Q: The target is a DUF3168 domain-containing protein from Polyporaceae: MAASHYPVSNLPILTQELYGPVGETIDFEQVSQGGLGVNLGEAYGGITRALINPDSPAFNVEEMGIATKIMLRIQVVECKFYARQVYAIRTTQNADSISLGRLAITIAEEMQKFLDNAGPIQYEERTLTLGNMFLTKLYRVSRGSWQPEIRIRVV

The starting minibinder is: DRDRILDLIQELMLIAQQQIVELRRRIEQNQGQDQQRDQQLQQQIEFLRRIVRILDEAFADLN

Predicted structure:
Amino acid sequence: MAASHYPVSNLPILTQELYGPVGETIDFEQVSQGGLGVNLGEAYGGITRALINPDSPAFNVEEMGIATKIMLRIQVVECKFYARQVYAIRTTQNADSISLGRLAITIAEEMQKFLDNAGPIQYEERTLTLGNMFLTKLYRVSRGSWQPEIRIRVV
Amino acid sequence: DRDRILDLIQELMLIAQQQIVELRRRIEQNQGQDQQRDQQLQQQIEFLRRIVRILDEAFADLN
């Protein structure tokens, strides 16, 4: 009950096993909430308007050394671990990063596939859906692999 | 081609990770009742973790 009135930054984090030490981090800031967090239910529906700078590049390709694809890892402690290559660059010749909004949508789509294949996730006796999940960060955990930080609201 | 190699790396990584999860489950089900078997399963887990690390590096190198 009380969790529905808290900012996303106060919500509990979905516990994952980190593949490796955290390096570079991408933040998902929203205008209306004044902080971090993209609702994955909304992102799955293609709704990223509330995201600050959704059309900006998600990755600094040269600074971060980003190749065409990254390995997106979802390693929820009580579930089967999940890893899928996803595009980070729209074309190999131009090396243009995907947008922050596209990255959020991609992560939502992969999270749904994770839930379908390795879930469901039970949290406080509820089955989580994307609508309960807020993407706050994506951290680099190896040269090619990244993991999302997910916060949970069970309202 | 390169895309087929990257797809193979992903598939092998998923297979290895799935096997790691299965071996952990078997160790948990033993509840410490057969320590020699648990040690053998743990050695298999460590081998599979090395495979996953090799595949992760190959993914980063090739794409």
């Amino acid at each position: 009950m009380a969790a529905s009135h808290y900012p996303v930054s106060n919500l509990p984090i979905l516990t994952q096993e980190l593949y490796g030490p955290v390096g570079e981090t991408i933040d998902f800031e929203q205008v209306s909430q004044g902080g971090l967090g993209v609702n994955l239910g909304e992102a799955y529906g293609g709704i990223t308007r509330a995201l600050i700078n959704p059309d900006s590049p998600a990755f600094n390709v040269e600074e971060m050394g980003i190749a065409t694809k990254i390995m997106l890892r979802i390693q929820v402690v009580e579930c089967k671990f999940y890893a899928r290559q996803v595009y980070a660059i729209r074309t190999t010749q131009n090396a243009d990063s995907i947008s922050l909004g596209r990255l959020a949508i991609t992560i939502a789509e992969e999270m749904q596939k994770f839930l379908d294949n390795a879930g469901p996730i039970q949290y406080e006796e509820r089955t989580l859906t994307l609508g309960n999940m807020f993407l706050t960060k994506l951290y680099r955990v190896s040269r090619g692999s990244w993991q999302p930080e997910i916060r949970i609201r069970v309202v | 081609d390169r895309d087929r190699i990257l797809d193979l790396i992903q598939e092998l990584m998923l297979i290895a990770q799935q096997q790691i999860v299965e071996l952990r489950r078997r160790i948990e089900q033993n509840q410490g009742q057969d320590q020699q078997r648990d040690q053998q399963l743990q050695q298999q887990i460590e081998f599979l973790r090395r495979i996953v690390r090799i595949l992760d590096e190959a993914f980063a190198d090739l794409n």

A: All structures and outcomes here are computed, not measured, and real binding may differ.

Q: How does the Met13→Gln/Asp61→Ala mutant bind compared with the starting design?

A: It is predicted to bind more weakly. On the binder's first helix, Met13 rests against target Met71, whereas Gln13 hydrogen-bonds to target Tyr19 and Arg73. On the second helix, Ala61 gives up a salt bridge to target Arg143. Binder Asp56 also loses contact with target Tyr19, Arg73 and Ser145, so Gln13 may compete for its partners, though either swap could be responsible.

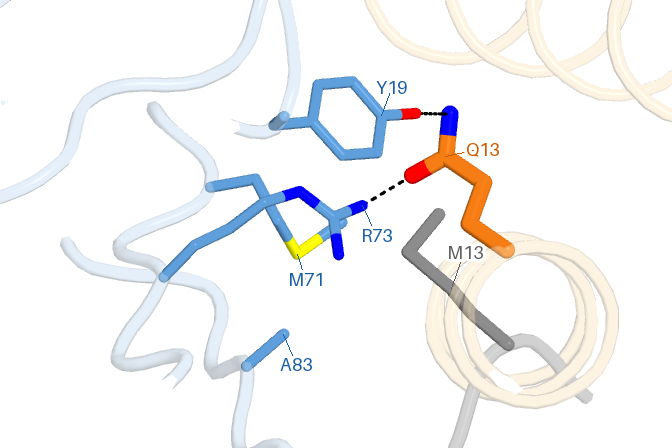
Met13→Gln, with the old side chain gray, the new one orange, and target Tyr19, Met71, Arg73 and Ala83 blue. Here and below, any dashes link polar atoms that lie close in one sampled model; the text goes by what most predictions agree on, which may be fewer bonds.

Q: Does Arg24→Lys/Glu57→Gln weaken the interaction?

A: Yes, the predicted interaction is far weaker. Binder Arg24, on the first helix, forms a salt bridge with target Glu17, and Glu57, on the second, with target Arg143. Lysine keeps the charge with less reach, and glutamine removes it. The mutant cannot be placed reliably on the target, so its contacts are unknown.

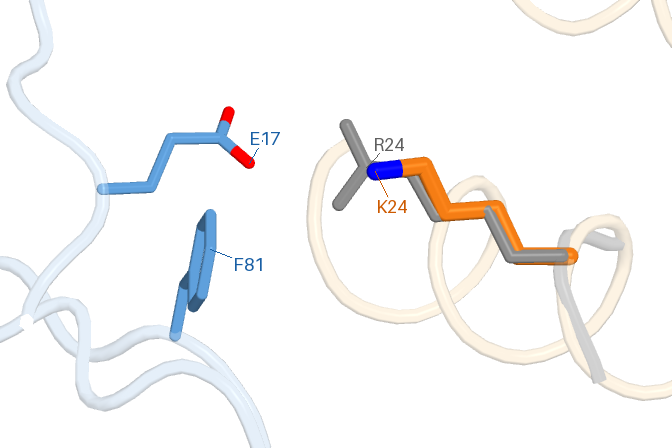
Arg24→Lys, overlaid on the starting complex, with target Glu17 and Phe81.

Q: Would Asp61→Ile improve, impair or maintain binding?

A: It likely impairs it severely, leaving no dependable binding arrangement. Isoleucine cannot replace the aspartate's salt bridge to target Arg143, and a branched hydrocarbon is probably a poor neighbor for that charged group.

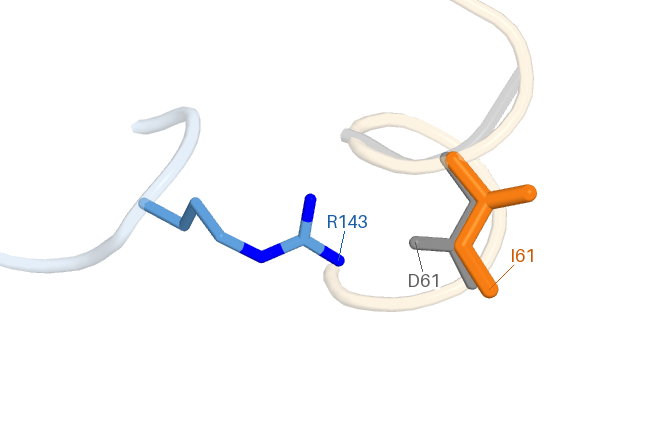
Asp61→Ile, superimposed on the starting complex, beside target Arg143.

Q: Does Gln10→Trp/Asn63→Asp gain or lose affinity?

A: It loses much of its predicted affinity. Gln10, on the binder's first helix, lies against target Arg84 and hydrogen-bonds to the backbone and side chain of target Gln85. Asn63, at the binder's tail, bonds to the target backbone at Thr68 and Lys69. Neither bulky tryptophan nor aspartate can both donate and accept hydrogen bonds as an amide does. That may explain the loss, but the mutant's position is uncertain.

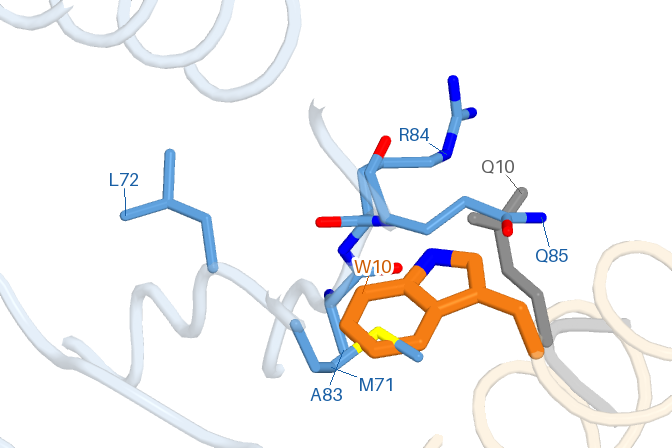
Gln10→Trp, overlaid on the starting complex, with target Met71, Ala83, Arg84 and Gln85.

Q: Is Asp56→Ser likely to hurt the interaction?

A: Yes, it is expected to hurt it badly. Asp56, on the binder's second helix, sits against target Tyr19, pairs with target Arg73 and hydrogen-bonds to target Ser142 and Ser145. A short, neutral serine probably cannot span that network, and no trustworthy complex emerges.

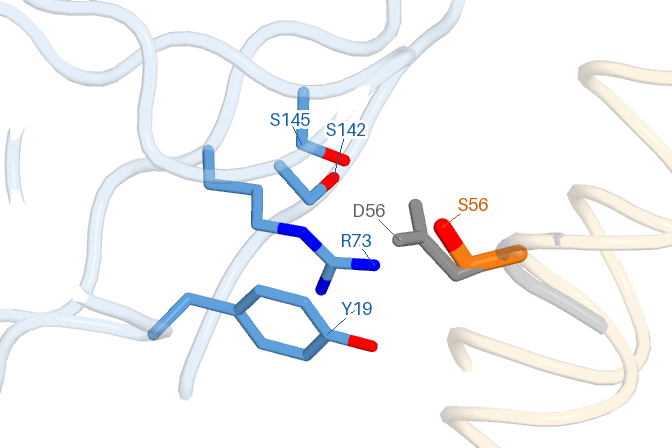
Asp56→Ser, laid over the starting complex, with target Tyr19, Arg73, Ser142 and Ser145.

Q: How does Asp56→Asn compare with the current lead?

A: It binds far more weakly in the prediction, and its placement is unresolved. Asparagine keeps nearly the same size and can still form hydrogen bonds, but has no charge. This suggests that the site beside target Arg73 needs the carboxylate itself.

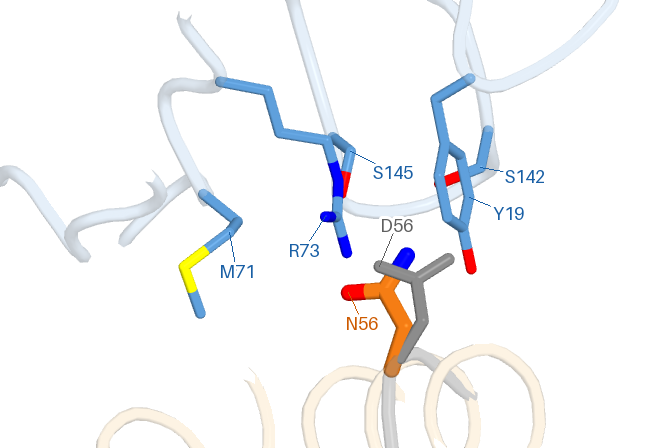
Asp56→Asn, overlaid on the starting complex, with target Tyr19, Arg73, Ser142 and Ser145.

Q: Does Gln10→Asn weaken binding?

A: Yes, modelled binding drops sharply. The amide survives, but on a side chain one carbon shorter, which plausibly cannot reach target Gln85. Without a reliable structure for the complex, that remains an inference.

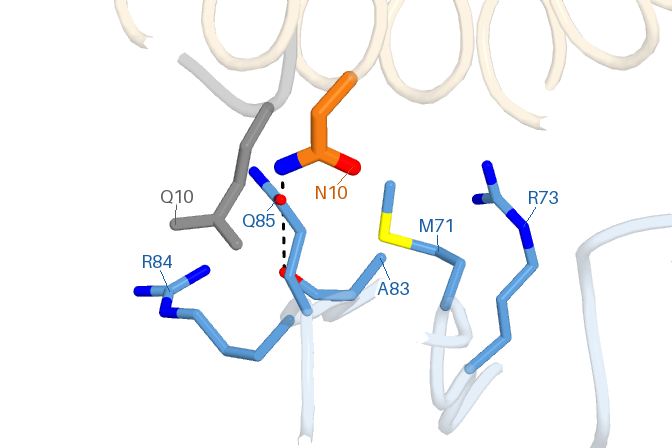
Gln10→Asn with target Met71, Ala83, Arg84 and Gln85.

Q: What is the likely effect of Met13→Ala on binding?

A: It likely impairs it greatly. Methionine's long, flexible side chain makes hydrophobic contact with Met71 on a target strand, and alanine's methyl group would presumably leave a gap there. Where this mutant sits is unclear.

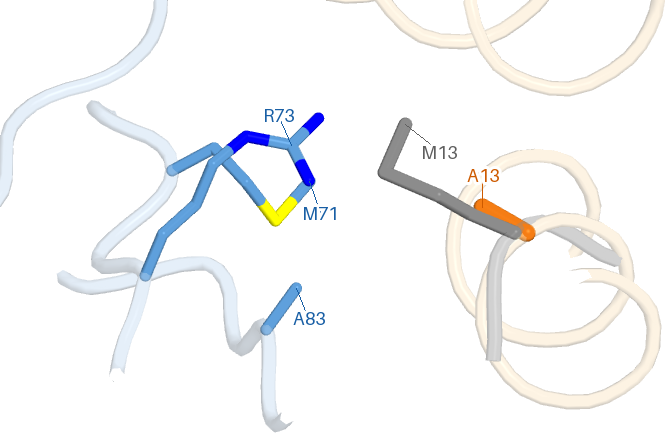
Met13→Ala, superimposed on the starting complex, with target Met71, Arg73 and Ala83.

Q: Does Asp61→Gly gain or lose affinity against the current lead?

A: It is predicted to lose affinity. Gly61 only grazes target Arg143, and binder Glu57 loses its own salt bridge to that arginine too. The setback is smaller than with isoleucine, perhaps because both remove the charge but only isoleucine adds awkward bulk.

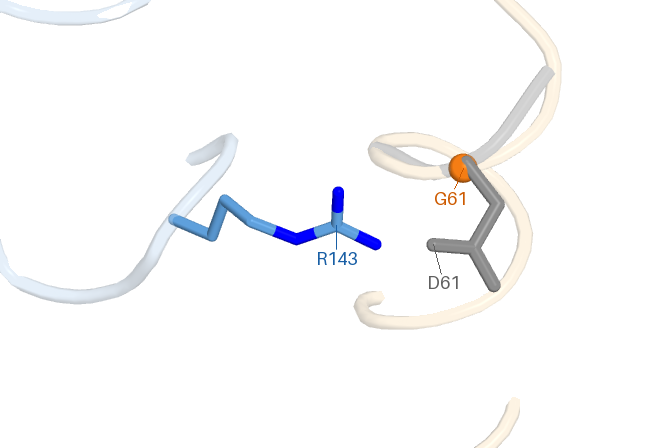
Asp61→Gly beside target Arg143.

Q: Is Arg24→Glu/Phe59→Leu likely to harm the interaction?

A: Yes, the expected harm is large. Glu24 would face target Glu17 with a like charge where there was a salt bridge. Phe59, on the binder's second helix, nestles among target Lys69, Ile70, Met71 and Gln85, a surface that the smaller leucine may cover poorly. The modelled complex is too uncertain to show new contacts, and neither swap can be singled out.

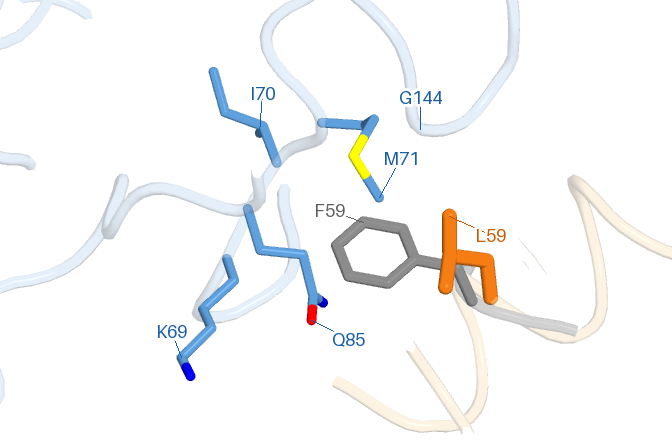
Phe59→Leu with target Lys69, Ile70, Met71, Gln85 and Gly144.

Q: How well does Asp56→Lys/Asn63→Tyr bind relative to the current lead?

A: It is computed to bind much more weakly, with no settled position. Lys56 would bring a positive charge toward target Arg73, and Tyr63 replaces the small amide that bonds to the target backbone at Thr68 and Lys69. The other swaps at position 56 suggest that losing the aspartate could be enough.

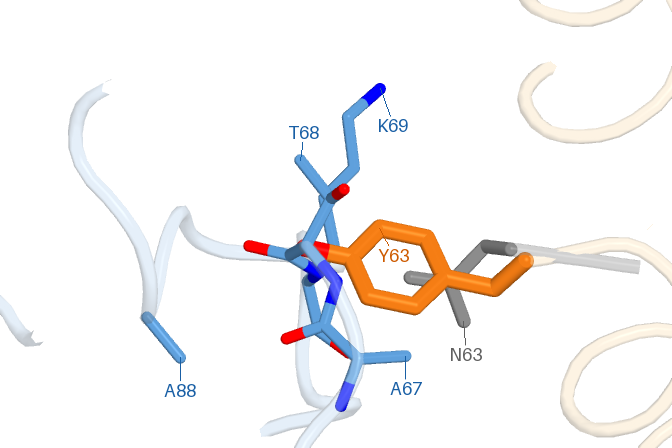
Asn63→Tyr, laid over the starting complex, with target Ala67, Thr68, Lys69 and Ala88.

Q: Does Leu6→Arg/Gln18→Ala weaken the interaction?

A: Yes, it is predicted to weaken it, so the starting design remains the current lead. Both original residues, on the first helix, only brush the target. Arg6 puts a positive charge near target Lys69, while Ala18 loses a faint contact with target Lys80. Binder Asn63 trades its bond to target Thr68 and its packing against Lys69 for contact with target Ala67. Repulsion may be unsettling the tail.

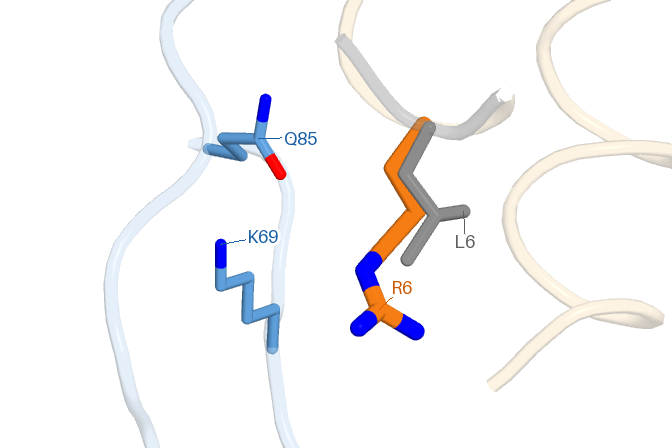
Leu6→Arg with target Lys69 and Gln85.

Q: Would Glu28→Arg improve, impair or maintain binding?

A: It likely improves it, and this mutant becomes the current lead. Neither residue at this first-helix position keeps a lasting contact with the target, so the contacts do not explain the gain.

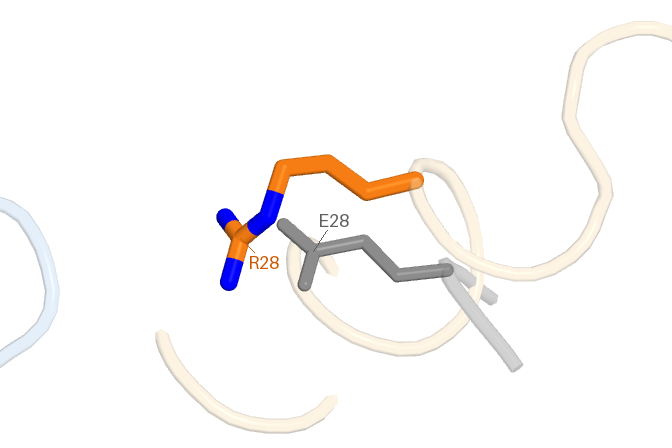
Glu28→Arg, with no target residue near enough to draw.

Q: With Arg28 in place, does Gln17→Asp/Gln18→Asn gain or lose affinity?

A: It gains predicted affinity, and both first-helix swaps join the current lead. Beforehand, binder Gln17 hydrogen-bonds to target Arg73 and Gln75 and leans on target Phe81. Asp17 stays against Phe81 and forms a salt bridge with Arg73. Asn18 keeps the glutamine's packing against target Lys80 and adds a hydrogen bond to the backbone of Phe81. Elsewhere, binder Gln10 gains contact with target Met71, and binder Asp56 loses a hydrogen bond to target Tyr19. The new charge pair and backbone bond may both help, but their contributions cannot be separated.

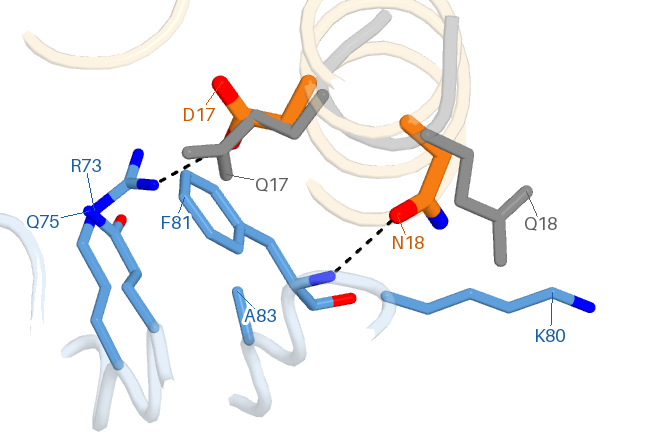
Gln17→Asp/Gln18→Asn with target Arg73, Gln75, Lys80, Phe81 and Ala83.

Q: Is Asp3→Glu/Gln10→Phe likely to hurt the interaction?

A: Yes, it is expected to hurt it greatly. Near the start of the first helix, the longer Glu3 turns a glancing contact with target Lys69 into a salt bridge. Phe10 lies against target Met71, Ala83, Arg84 and Gln85, but its ring cannot make glutamine's hydrogen bonds. Binder Met13 also loses contact with Met71, and binder Asp17 with target Phe81. These losses seem to outweigh the added bridge.

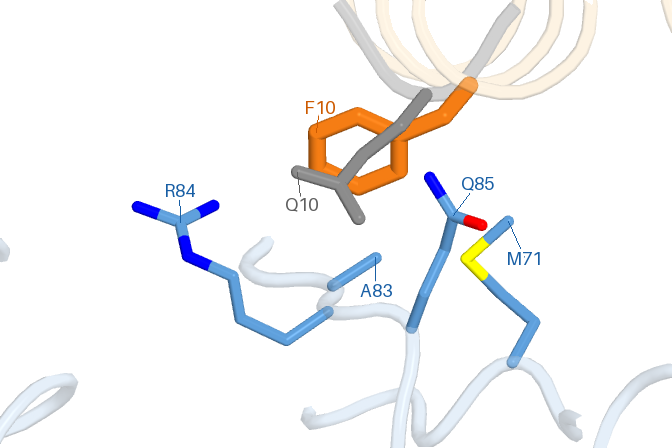
Gln10→Phe with target Met71, Ala83, Arg84 and Gln85.

Q: How does Leu6→Met/Gln10→Phe bind compared with the current lead?

A: It is predicted to bind far more weakly. Met6, like leucine, hardly reaches the target. Phe10 touches target Met71, Ala83 and Arg84 but lets go of Gln85, and binder Phe59 loses contact with target Lys69 and Gly144. Phe10 never appears alone, but together with the asparagine result, this points to glutamine's hydrogen bonds mattering more than added bulk.

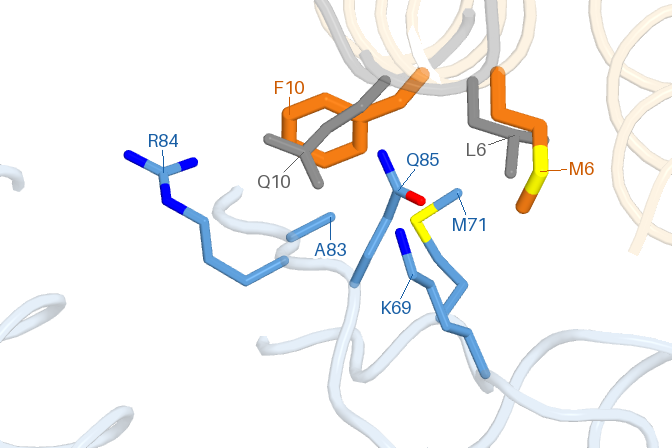
Leu6→Met/Gln10→Phe with target Lys69, Met71, Ala83, Arg84 and Gln85.

Q: Does Gln35→Pro weaken the interaction?

A: No, the modelled interaction is essentially unaffected, and the swap is not kept. Neither residue has a stable target contact. Proline often disrupts helices, but may be tolerated this early in the binder's second helix.

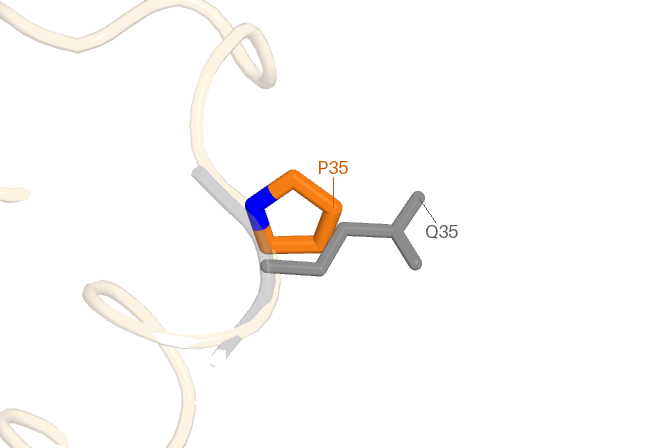
Gln35→Pro, with no target residue close enough to show.

Q: Which design is best overall?

A: The one carrying Gln17→Asp/Gln18→Asn/Glu28→Arg, which is predicted to bind far better than the start, with a confidently modelled interface.

Its sequence is: DRDRILDLIQELMLIADNQIVELRRRIRQNQGQDQQRDQQLQQQIEFLRRIVRILDEAFADLN

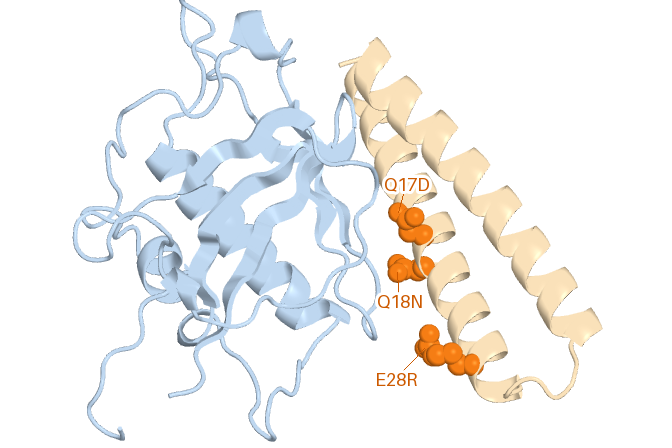
The whole final complex, with the target pale blue, the binder pale orange, and the side chains of Asp17, Asn18 and Arg28 as orange spheres.

Q: What does this target want from a binder?

A: On the binder's first helix, the predictions favor glutamine at 10 to hydrogen-bond with target Gln85, and methionine at 13 to cover target Met71. They favor Asp17 and Asn18 as a pair, engaging target Arg73 and the Phe81 backbone. Arg24 and the second helix's Arg49 complement target Glu17, while Arg28 is favored without an evident contact.

On the second helix, they favor aspartate at 56, beside target Tyr19, Ser142 and Ser145, and acidic side chains at 57 and 61 for target Arg143. The best design also keeps aromatic Phe59 against target Ile70 and Met71, and Asn63 bonded to the backbone of target Lys69. Positions 24, 57, 59 and 63 change only in paired swaps, so their individual needs are less certain.

The predictions argue against shorter or aromatic residues at 10, trimming Met13 and removing the charge at 56 or 61, and probably against placing like charges beside target Glu17 or Lys69.